Side-chain changes in a minibinder against a cyanobacterial surface-adhesin protein E-like domain

The target was a protein from Cyanobacteriota containing a surface-adhesin protein E-like domain. Its site spanned several strands, their adjoining loops and a short helical stretch leading into the C-terminal tail. All structures and outcomes came from computational prediction, and binding was never measured.

Target sequence: MTATRKALYGFLVFFALTLSACAQTTSTPEASGEWIPVGETKDKNIISIDTGKYSKKDKTATVWVRVDYTTQSKPTVNAIQFYGKFDCDRETYQIERKMQLGLQGETLHDEIIKMESQKPPSDSTEGVVLERVCFENKAGNRF

Starting binder sequence: MKPPEIVRATFEIRNEDDDAIAGVASIVVDGEPYPFFFIADPDDDLAEQFADDIVEFLAENLGRRADVLEREETDDRVELLVRVQ

This is the structural model for those sequences.
């Protein structure tokens, strides 16, 4: 009797530990929420970066980016956030995690992304951010 | 024509890595706050880079001339005293 219950309990504990390990596979840092605007999209949406989670090492910058929709919003999406890795030498980017936020700031979607490095168009969100975090050391241009 | 205005500009370091010292900068001019992201080269004088950037901001964005009167640097921030003309 006791051996059967111990085995079942041990299996459930082991299974619970493996589920926790799978949940901890997300490696990107959480955003700090210290958003500073750095530009606009062509559609006048506000592009911000998280200054509390900016890092630049070995010519590679990593940062959380937020885009707030300022024109006609989507029915349920108010903003997106993504964690980007920007290669300042190659002028390329990768997105590693992307979130969609609802009208009240609730997370609607949260996805880990695997993608190839890409060169962004200069007027894209990623192009604006790459320029700001790799090459511009100016206080000006508050947009 | 305007009398000189003496203001403070601050840079609060958020991150210090091999390729950048970065964080939040601000200055208040005519009662209006201007917060912004600032990145400095870790191999150059931090306070000099910030001072140059503040003078450039005032000239390009506000049309004001400026002199940096004093600068003070601690482990996690730079403060400037700036005369704005």
């Amino acid at each position: 009797m006791t051996a059967t219950r111990k085995a079942l309990y041990g299996f459930l504990v082991f299974f619970a530990l493996t589920l926790s390990a799978c949940a901890q596979t997300t490696s990107t840092p959480e955003a700090s929420g210290e958003w500073i605007p750095v530009g606009e999209t062509k559609d006048k949406n506000i592009i911000s970066i998280d200054t509390g989670k900016y890092s630049k090492k070995d010519k590679t910058a990593t940062v959380w980016v937020r885009v707030d929709y300022t024109t006609q919003s989507k029915p349920t999406v108010n903003a997106i956030q993504f964690y980007g890795k920007f290669d300042c030498d190659r002028e390329t980017y990768q997105i590693e995690r992307k979130m969609q936020l609802g009208l009240q700031g609730e997370t609607l979607h949260d996805e880990i992304i695997k993608m190839e490095s890409q060169k962004p168009p200069s007027d894209s969100t990623e192009g604006v951010v790459l320029e700001r975090v790799c090459f511009e050391n100016k206080a000006g241009n508050r947009f | 024509m305007k009398p000189p205005e003496i203001v403070r500009a601050t840079f609060e370091i958020r991150n210090e890595d091999d390729d950048a010292i970065a964080g939040v900068a601000s200055i208040v001019v005519d009662g209006e706050p201007y917060p912004f992201f600032f990145i400095a080269d870790p191999d150059d004088d931090l306070a000099e880079q910030f001072a140059d950037d503040i003078v450039e901001f005032l000239a390009e964005n506000l049309g004001r001339r400026a002199d940096v009167l004093e600068r003070e640097e601690t482990d996690d921030r730079v403060e400037l005293l700036v005369r704005v003309q």

The 85-residue starting binder faced the site with three strands, a loop and its first helix. Each variant was built on, and compared with, the best design up to that point, called the current lead.

Variant 1. With asparagine 61 to glycine in place, the binder appeared in the model to match the current lead, and the change was dropped. In the binder's first helix, Asn61 had only grazed target Arg142, and glycine made no stable contact, suggesting that this side chain contributed little at that stage.

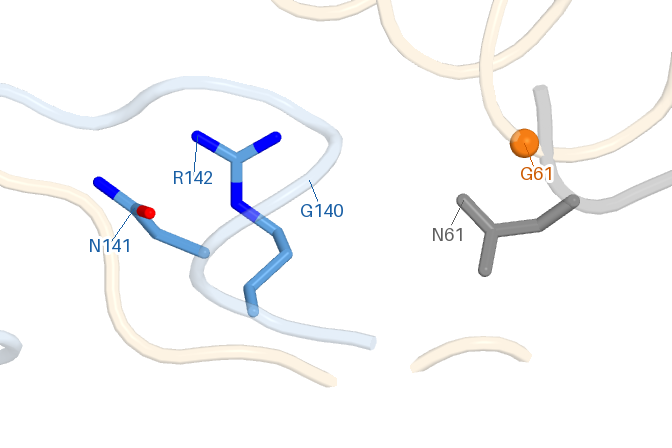
Asparagine 61 to glycine near target Gly140, Asn141 and Arg142, with the old side chain gray, the new one orange and target residues blue. Throughout, dashed lines are the polar contacts of just the one model drawn; the text counts only contacts that most of the models share.

Variant 2. The aspartate 53 to valine variant was predicted to bind far more strongly and became the current lead. Both side chains rested against target Ala139 from the first helix, but a small hydrophobic group probably suited the alanine's methyl better than a carboxylate, which is costly to desolvate. Binder Asn15 also gained a hydrogen bond to the backbone of target Lys56.

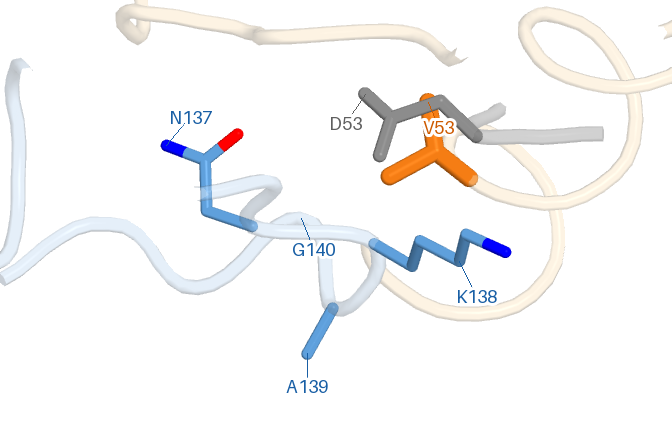
Aspartate 53 to valine beside target Asn137, Lys138, Ala139 and Gly140.

Variant 3. The predicted affinity of the asparagine 15 to serine variant sank below that of the current lead. In the binder's first strand, serine still touched target Tyr54 and hydrogen-bonded to the Lys56 backbone, but lost asparagine's packing against Ser55 and Lys56. The shorter side chain presumably covered too little of this strand.

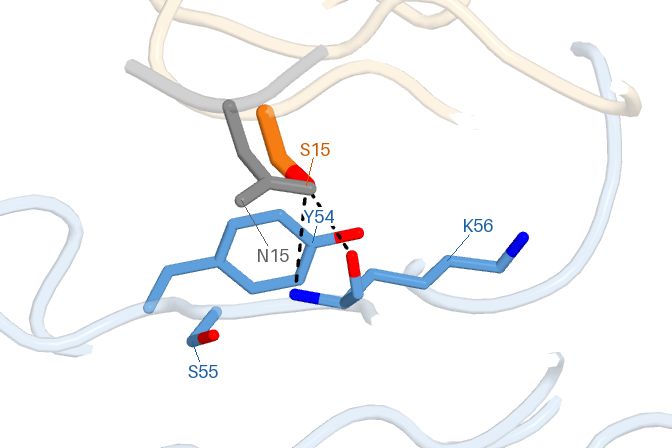
Asparagine 15 to serine beside target Tyr54, Ser55 and Lys56.

Variant 4. Swapped into the current lead, aspartate 19 to tyrosine severely impaired predicted binding. This binder loop residue had formed salt bridges with target Lys56 and Lys59, whereas tyrosine merely lay against Asp58 and Lys59. A neutral ring was evidently a poor substitute for negative charge beside the lysines.

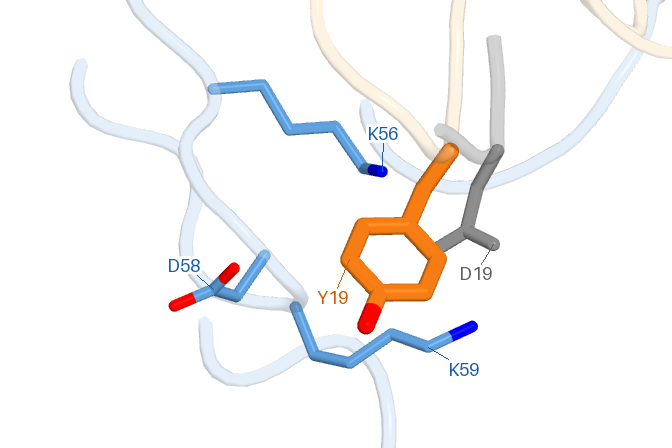
Aspartate 19 to tyrosine among target Lys56, Asp58 and Lys59.

Variant 5. With valine 53 to leucine, the modelled association deteriorated sharply. Leucine still contacted target Ala139, while hydrogen bonds along the binder's first strand rearranged. The contacts did not clearly explain so large a loss, although the longer side chain may have fitted poorly at close range.

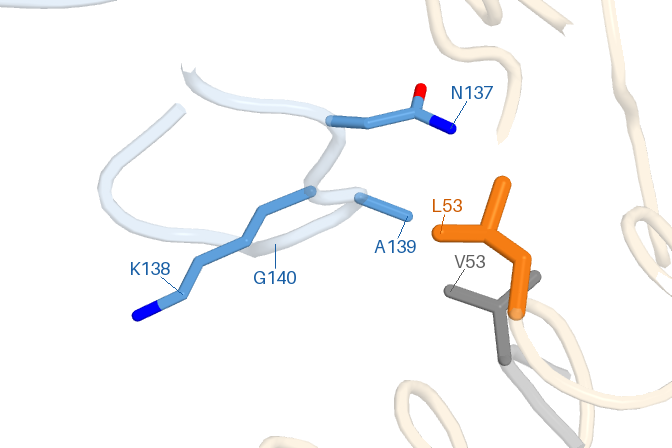
Valine 53 to leucine beside target Asn137, Lys138, Ala139 and Gly140.

Variant 6. Upon changing phenylalanine 37 to tyrosine, the complex was predicted to form far less readily. From the binder's third strand, Phe37 had nestled against target Ile49, Thr51 and Tyr54. The variant could not be placed reliably on the target, so its contacts were unknown; this largely nonpolar patch may have offered a hydroxyl neither room nor a partner.

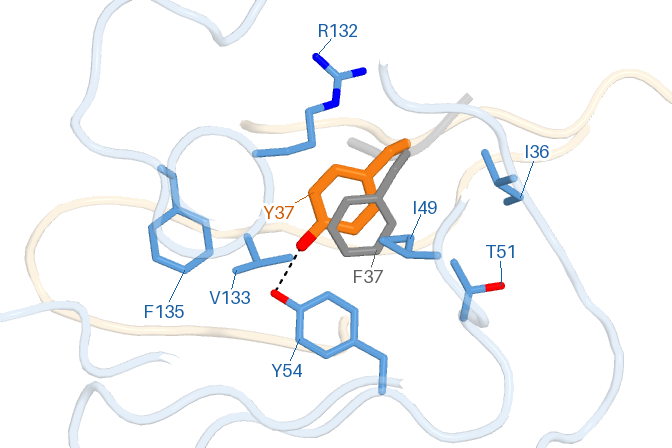
Phenylalanine 37 to tyrosine, with target residues including Ile49, Thr51, Tyr54 and Val133.

Variant 7. With phenylalanine 57 to tryptophan in place, the binder was expected to perform about as well as the current lead, which was retained. In the first helix, Phe57 had lain against target Gly140 and Arg142. Tryptophan exchanged the Arg142 contact for one with Ala139 and hydrogen-bonded to the Gly140 backbone, so gains and losses may have cancelled.

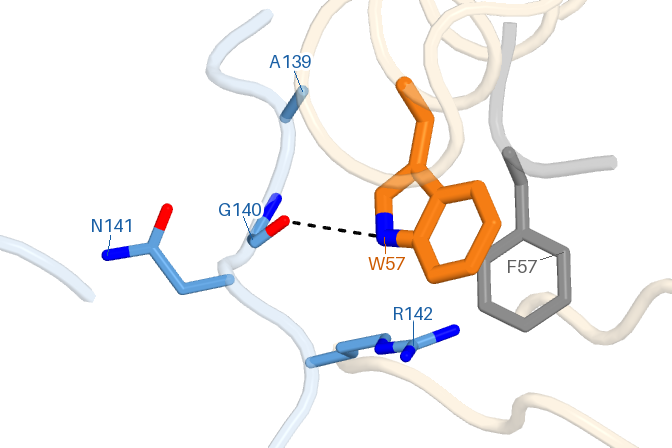
Phenylalanine 57 to tryptophan along target Ala139, Gly140, Asn141 and Arg142.

Variant 8. The phenylalanine 57 to tyrosine variant showed stronger predicted binding and became the current lead. Tyrosine covered target Ala139 and Gly140, while binder Asp17 gained hydrogen bonds to target Ser55 and the Lys56 backbone. A ring with a polar tip may have suited the tail, but since tryptophan touched the same residues without benefit, the cause remained uncertain.

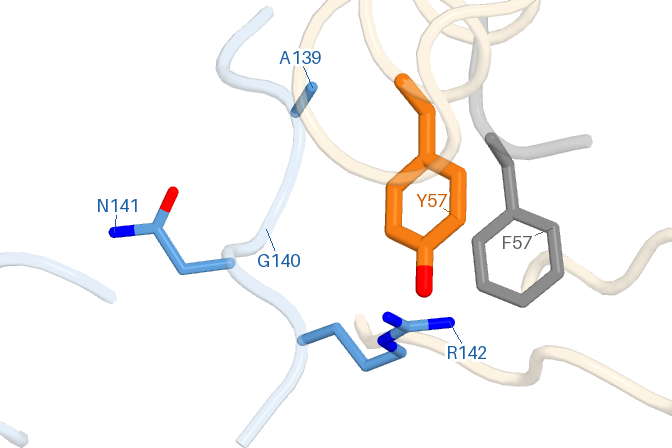
Phenylalanine 57 to tyrosine along target Ala139, Gly140, Asn141 and Arg142.

Variant 9. When asparagine 15 to serine was introduced into this new lead, computed affinity fell. Asparagine had now been hydrogen-bonded to the backbone of target Tyr54, a residue that serine scarcely reached, and binder Asp17 lost its bond to target Ser55. In both backgrounds, serine seemed too short.

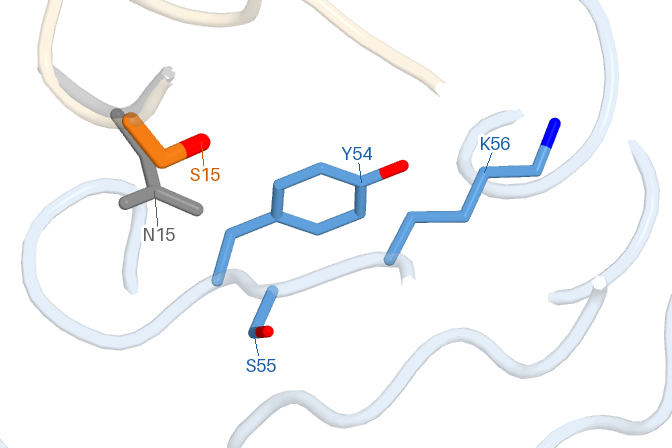
Asparagine 15 to serine in the Tyr57 binder, beside target Tyr54, Ser55 and Lys56.

Variant 10. Placed in the current lead, tyrosine 57 to leucine weakened predicted binding. Leucine met target Asn141 and Phe143 instead of Ala139 and Gly140, and binder Phe37 lost contact with target Val133. A flat ring probably lay against the alanine and glycine better than a branched aliphatic group could.

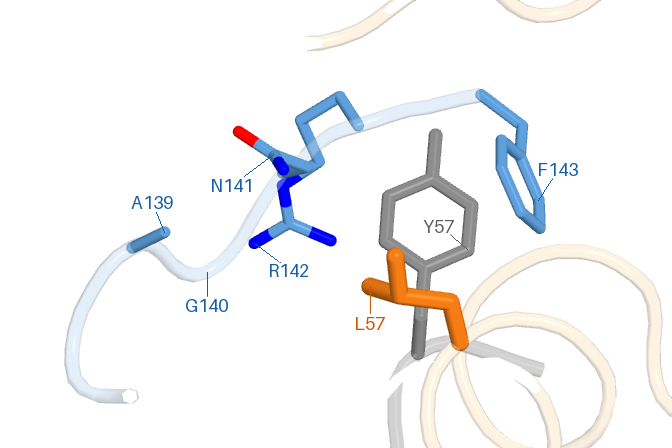
Tyrosine 57 to leucine along the target tail from Ala139 to Phe143.

Variant 11. With arginine 14 to leucine, the association deteriorated in the model. In the binder's first strand, Arg14 had formed a salt bridge with target Glu34 and leaned on Thr51. Leucine kept the Thr51 contact and added Tyr54, but this apparently did not repay the lost charge pair.

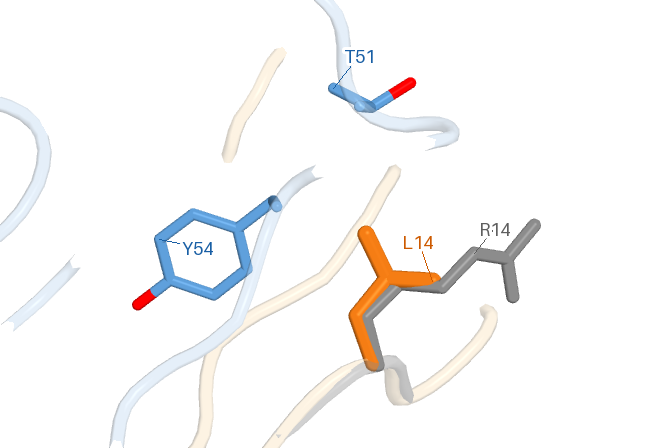
Arginine 14 to leucine near target Thr51 and Tyr54, with the old binder laid onto the new pose.

Variant 12. Upon changing phenylalanine 37 to methionine, the modelled complex formed much less readily. Methionine still touched target Ile49, Thr51 and Tyr54, but the Val133 contact and a backbone hydrogen bond to Arg132 disappeared, as did binder Ile39's backbone pairing with target Asn137. Together with the tyrosine result, this suggested a need for a rigid, wholly nonpolar ring.

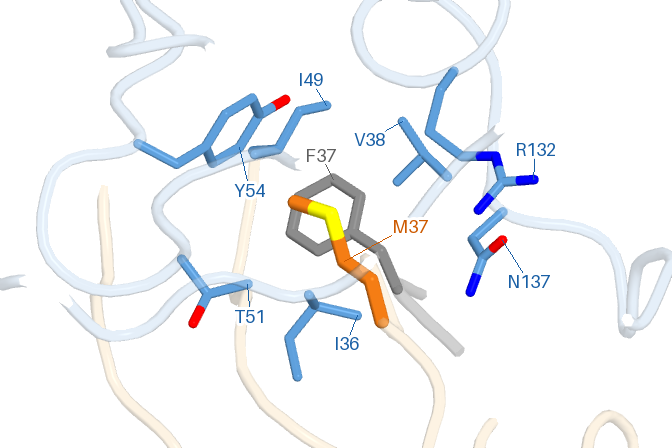
Phenylalanine 37 to methionine, with target residues including Ile49, Thr51, Tyr54, Arg132 and Asn137.

Variant 13. With isoleucine 39 to phenylalanine in place, predicted binding roughly matched the current lead, and isoleucine was kept. This third-strand position retained its contacts with target Val133 and Glu136 and added Phe135, but lost the backbone hydrogen bond with Asn137. The larger hydrophobic group seemed to be tolerated without net benefit.

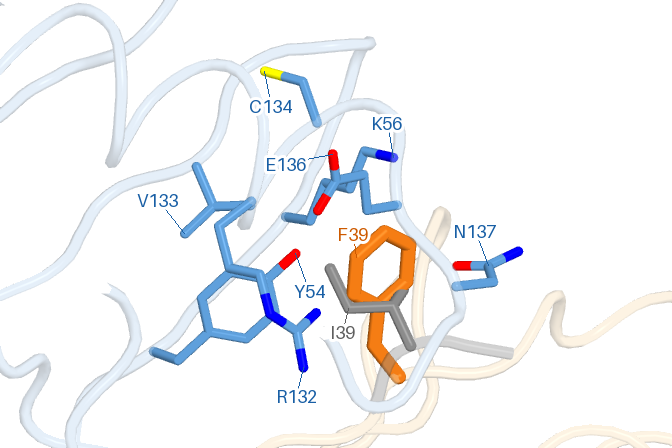
Isoleucine 39 to phenylalanine, with target residues including Val133, Glu136 and Asn137.

Variant 14. The aspartate 19 to serine variant was expected to bind more weakly than the current lead. Aspartate had here touched target Lys56 and Lys57 and hydrogen-bonded to the backbone of Asp58 and Lys59; serine made only a hydrogen bond to Lys56. As with tyrosine, removing the carboxylate probably loosened the hold on this lysine-rich segment.

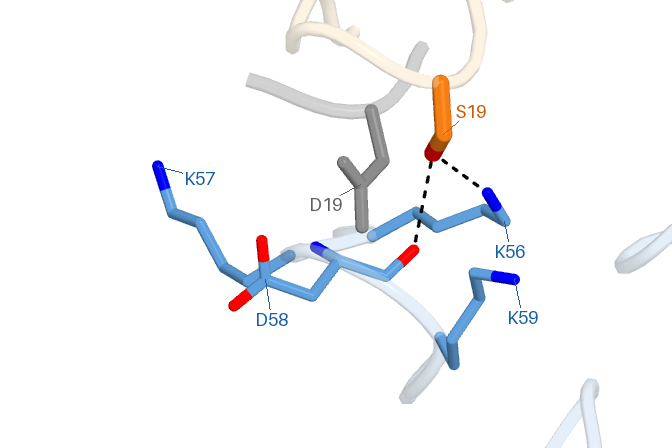
Aspartate 19 to serine beside target Lys56, Lys57, Asp58 and Lys59.

Variant 15. The computed affinity of the alanine 20 to serine variant rose, making it the current lead. In the binder's second strand, alanine had rested against target Lys56, which serine only brushed. Binder Asn15, however, regained contact with target Tyr54 and Ser55 and a hydrogen bond to the Lys56 backbone, while binder Asp17 lost hydrogen bonds. Any benefit was probably indirect.

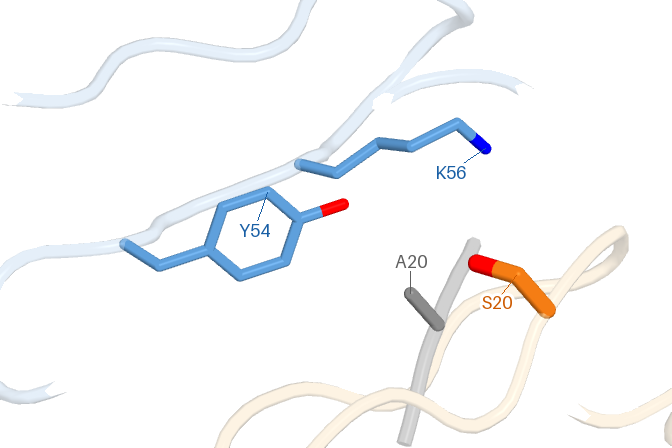
Alanine 20 to serine near target Tyr54 and Lys56.

Variant 16. Swapped into the current lead, arginine 14 to lysine left predicted binding essentially unaltered and was not adopted. Lysine preserved the salt bridge with target Glu34 but lost the Thr51 contact. Since leucine had done the reverse and fared worse, positive charge seemed the more important feature.

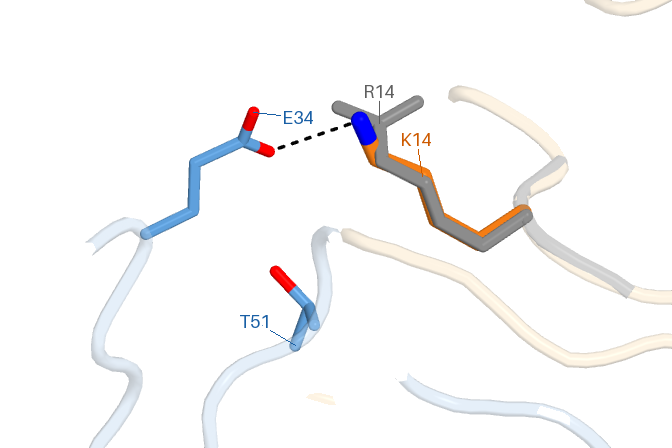
Arginine 14 to lysine near target Glu34 and Thr51.

Variant 17. With serine 20 to methionine, the predicted association worsened greatly. Methionine made fuller contact with target Lys56, yet hydrogen bonds from binder Phe37 to target Asn137 and from binder Asn61 to target Arg142 were lost. Its bulk may have displaced the binder enough to disturb these distant contacts.

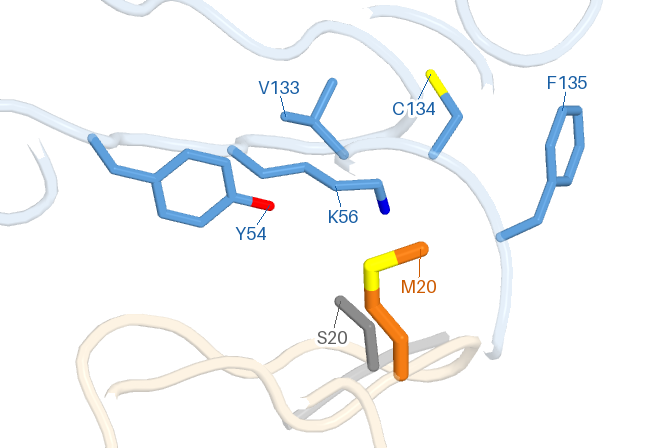
Serine 20 to methionine among target Tyr54, Lys56, Val133, Cys134 and Phe135.

Variant 18. Upon changing isoleucine 39 to alanine, the complex was computed to form far less readily. Isoleucine had packed against target Val133, Phe135 and Glu136 and made backbone hydrogen bonds with Asn137; alanine retained only a marginal contact with Glu136. Given the tolerance of phenylalanine, this position appeared to need hydrophobic bulk.

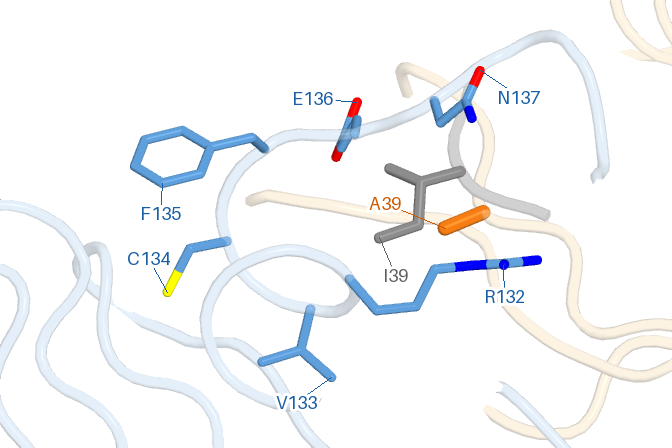
Isoleucine 39 to alanine beside target residues Arg132 to Asn137.

The best design overall was variant 15, which combined aspartate 53 to valine, phenylalanine 57 to tyrosine and alanine 20 to serine. Its interface was modelled with confidence, and it was predicted to bind far better than the starting design.

Final binder sequence: MKPPEIVRATFEIRNEDDDSIAGVASIVVDGEPYPFFFIADPDDDLAEQFADVIVEYLAENLGRRADVLEREETDDRVELLVRVQ

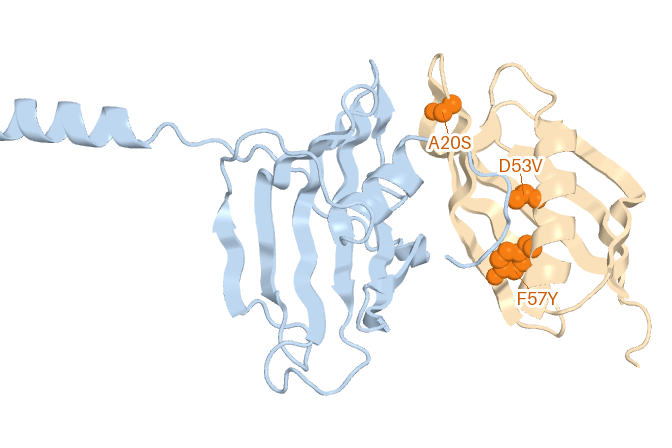
The final complex, with the target pale blue, the binder pale orange and side chains that differ from the start shown as orange spheres.

The predictions favored a hydrophobic center on the binder's third strand: phenylalanine at 37 against target Ile49, Thr51 and Tyr54, and a large nonpolar residue at 39 against target Val133 and Phe135. Around it, they favored a positive charge at binder position 14 for target Glu34, asparagine at 15 along target Tyr54 to Lys56, and aspartate at 19 for target Lys56 and Lys59. Facing the target's tail, valine was preferred at binder position 53 and an aromatic ring, best of all tyrosine, at 57. Position 20 did best with a small side chain, particularly serine. The changes predicted to be worth avoiding were loss of charge at 14 or 19, shortening at 15 or 39, added bulk at 20, aspartate or leucine at 53, leucine at 57, and tyrosine or methionine at 37.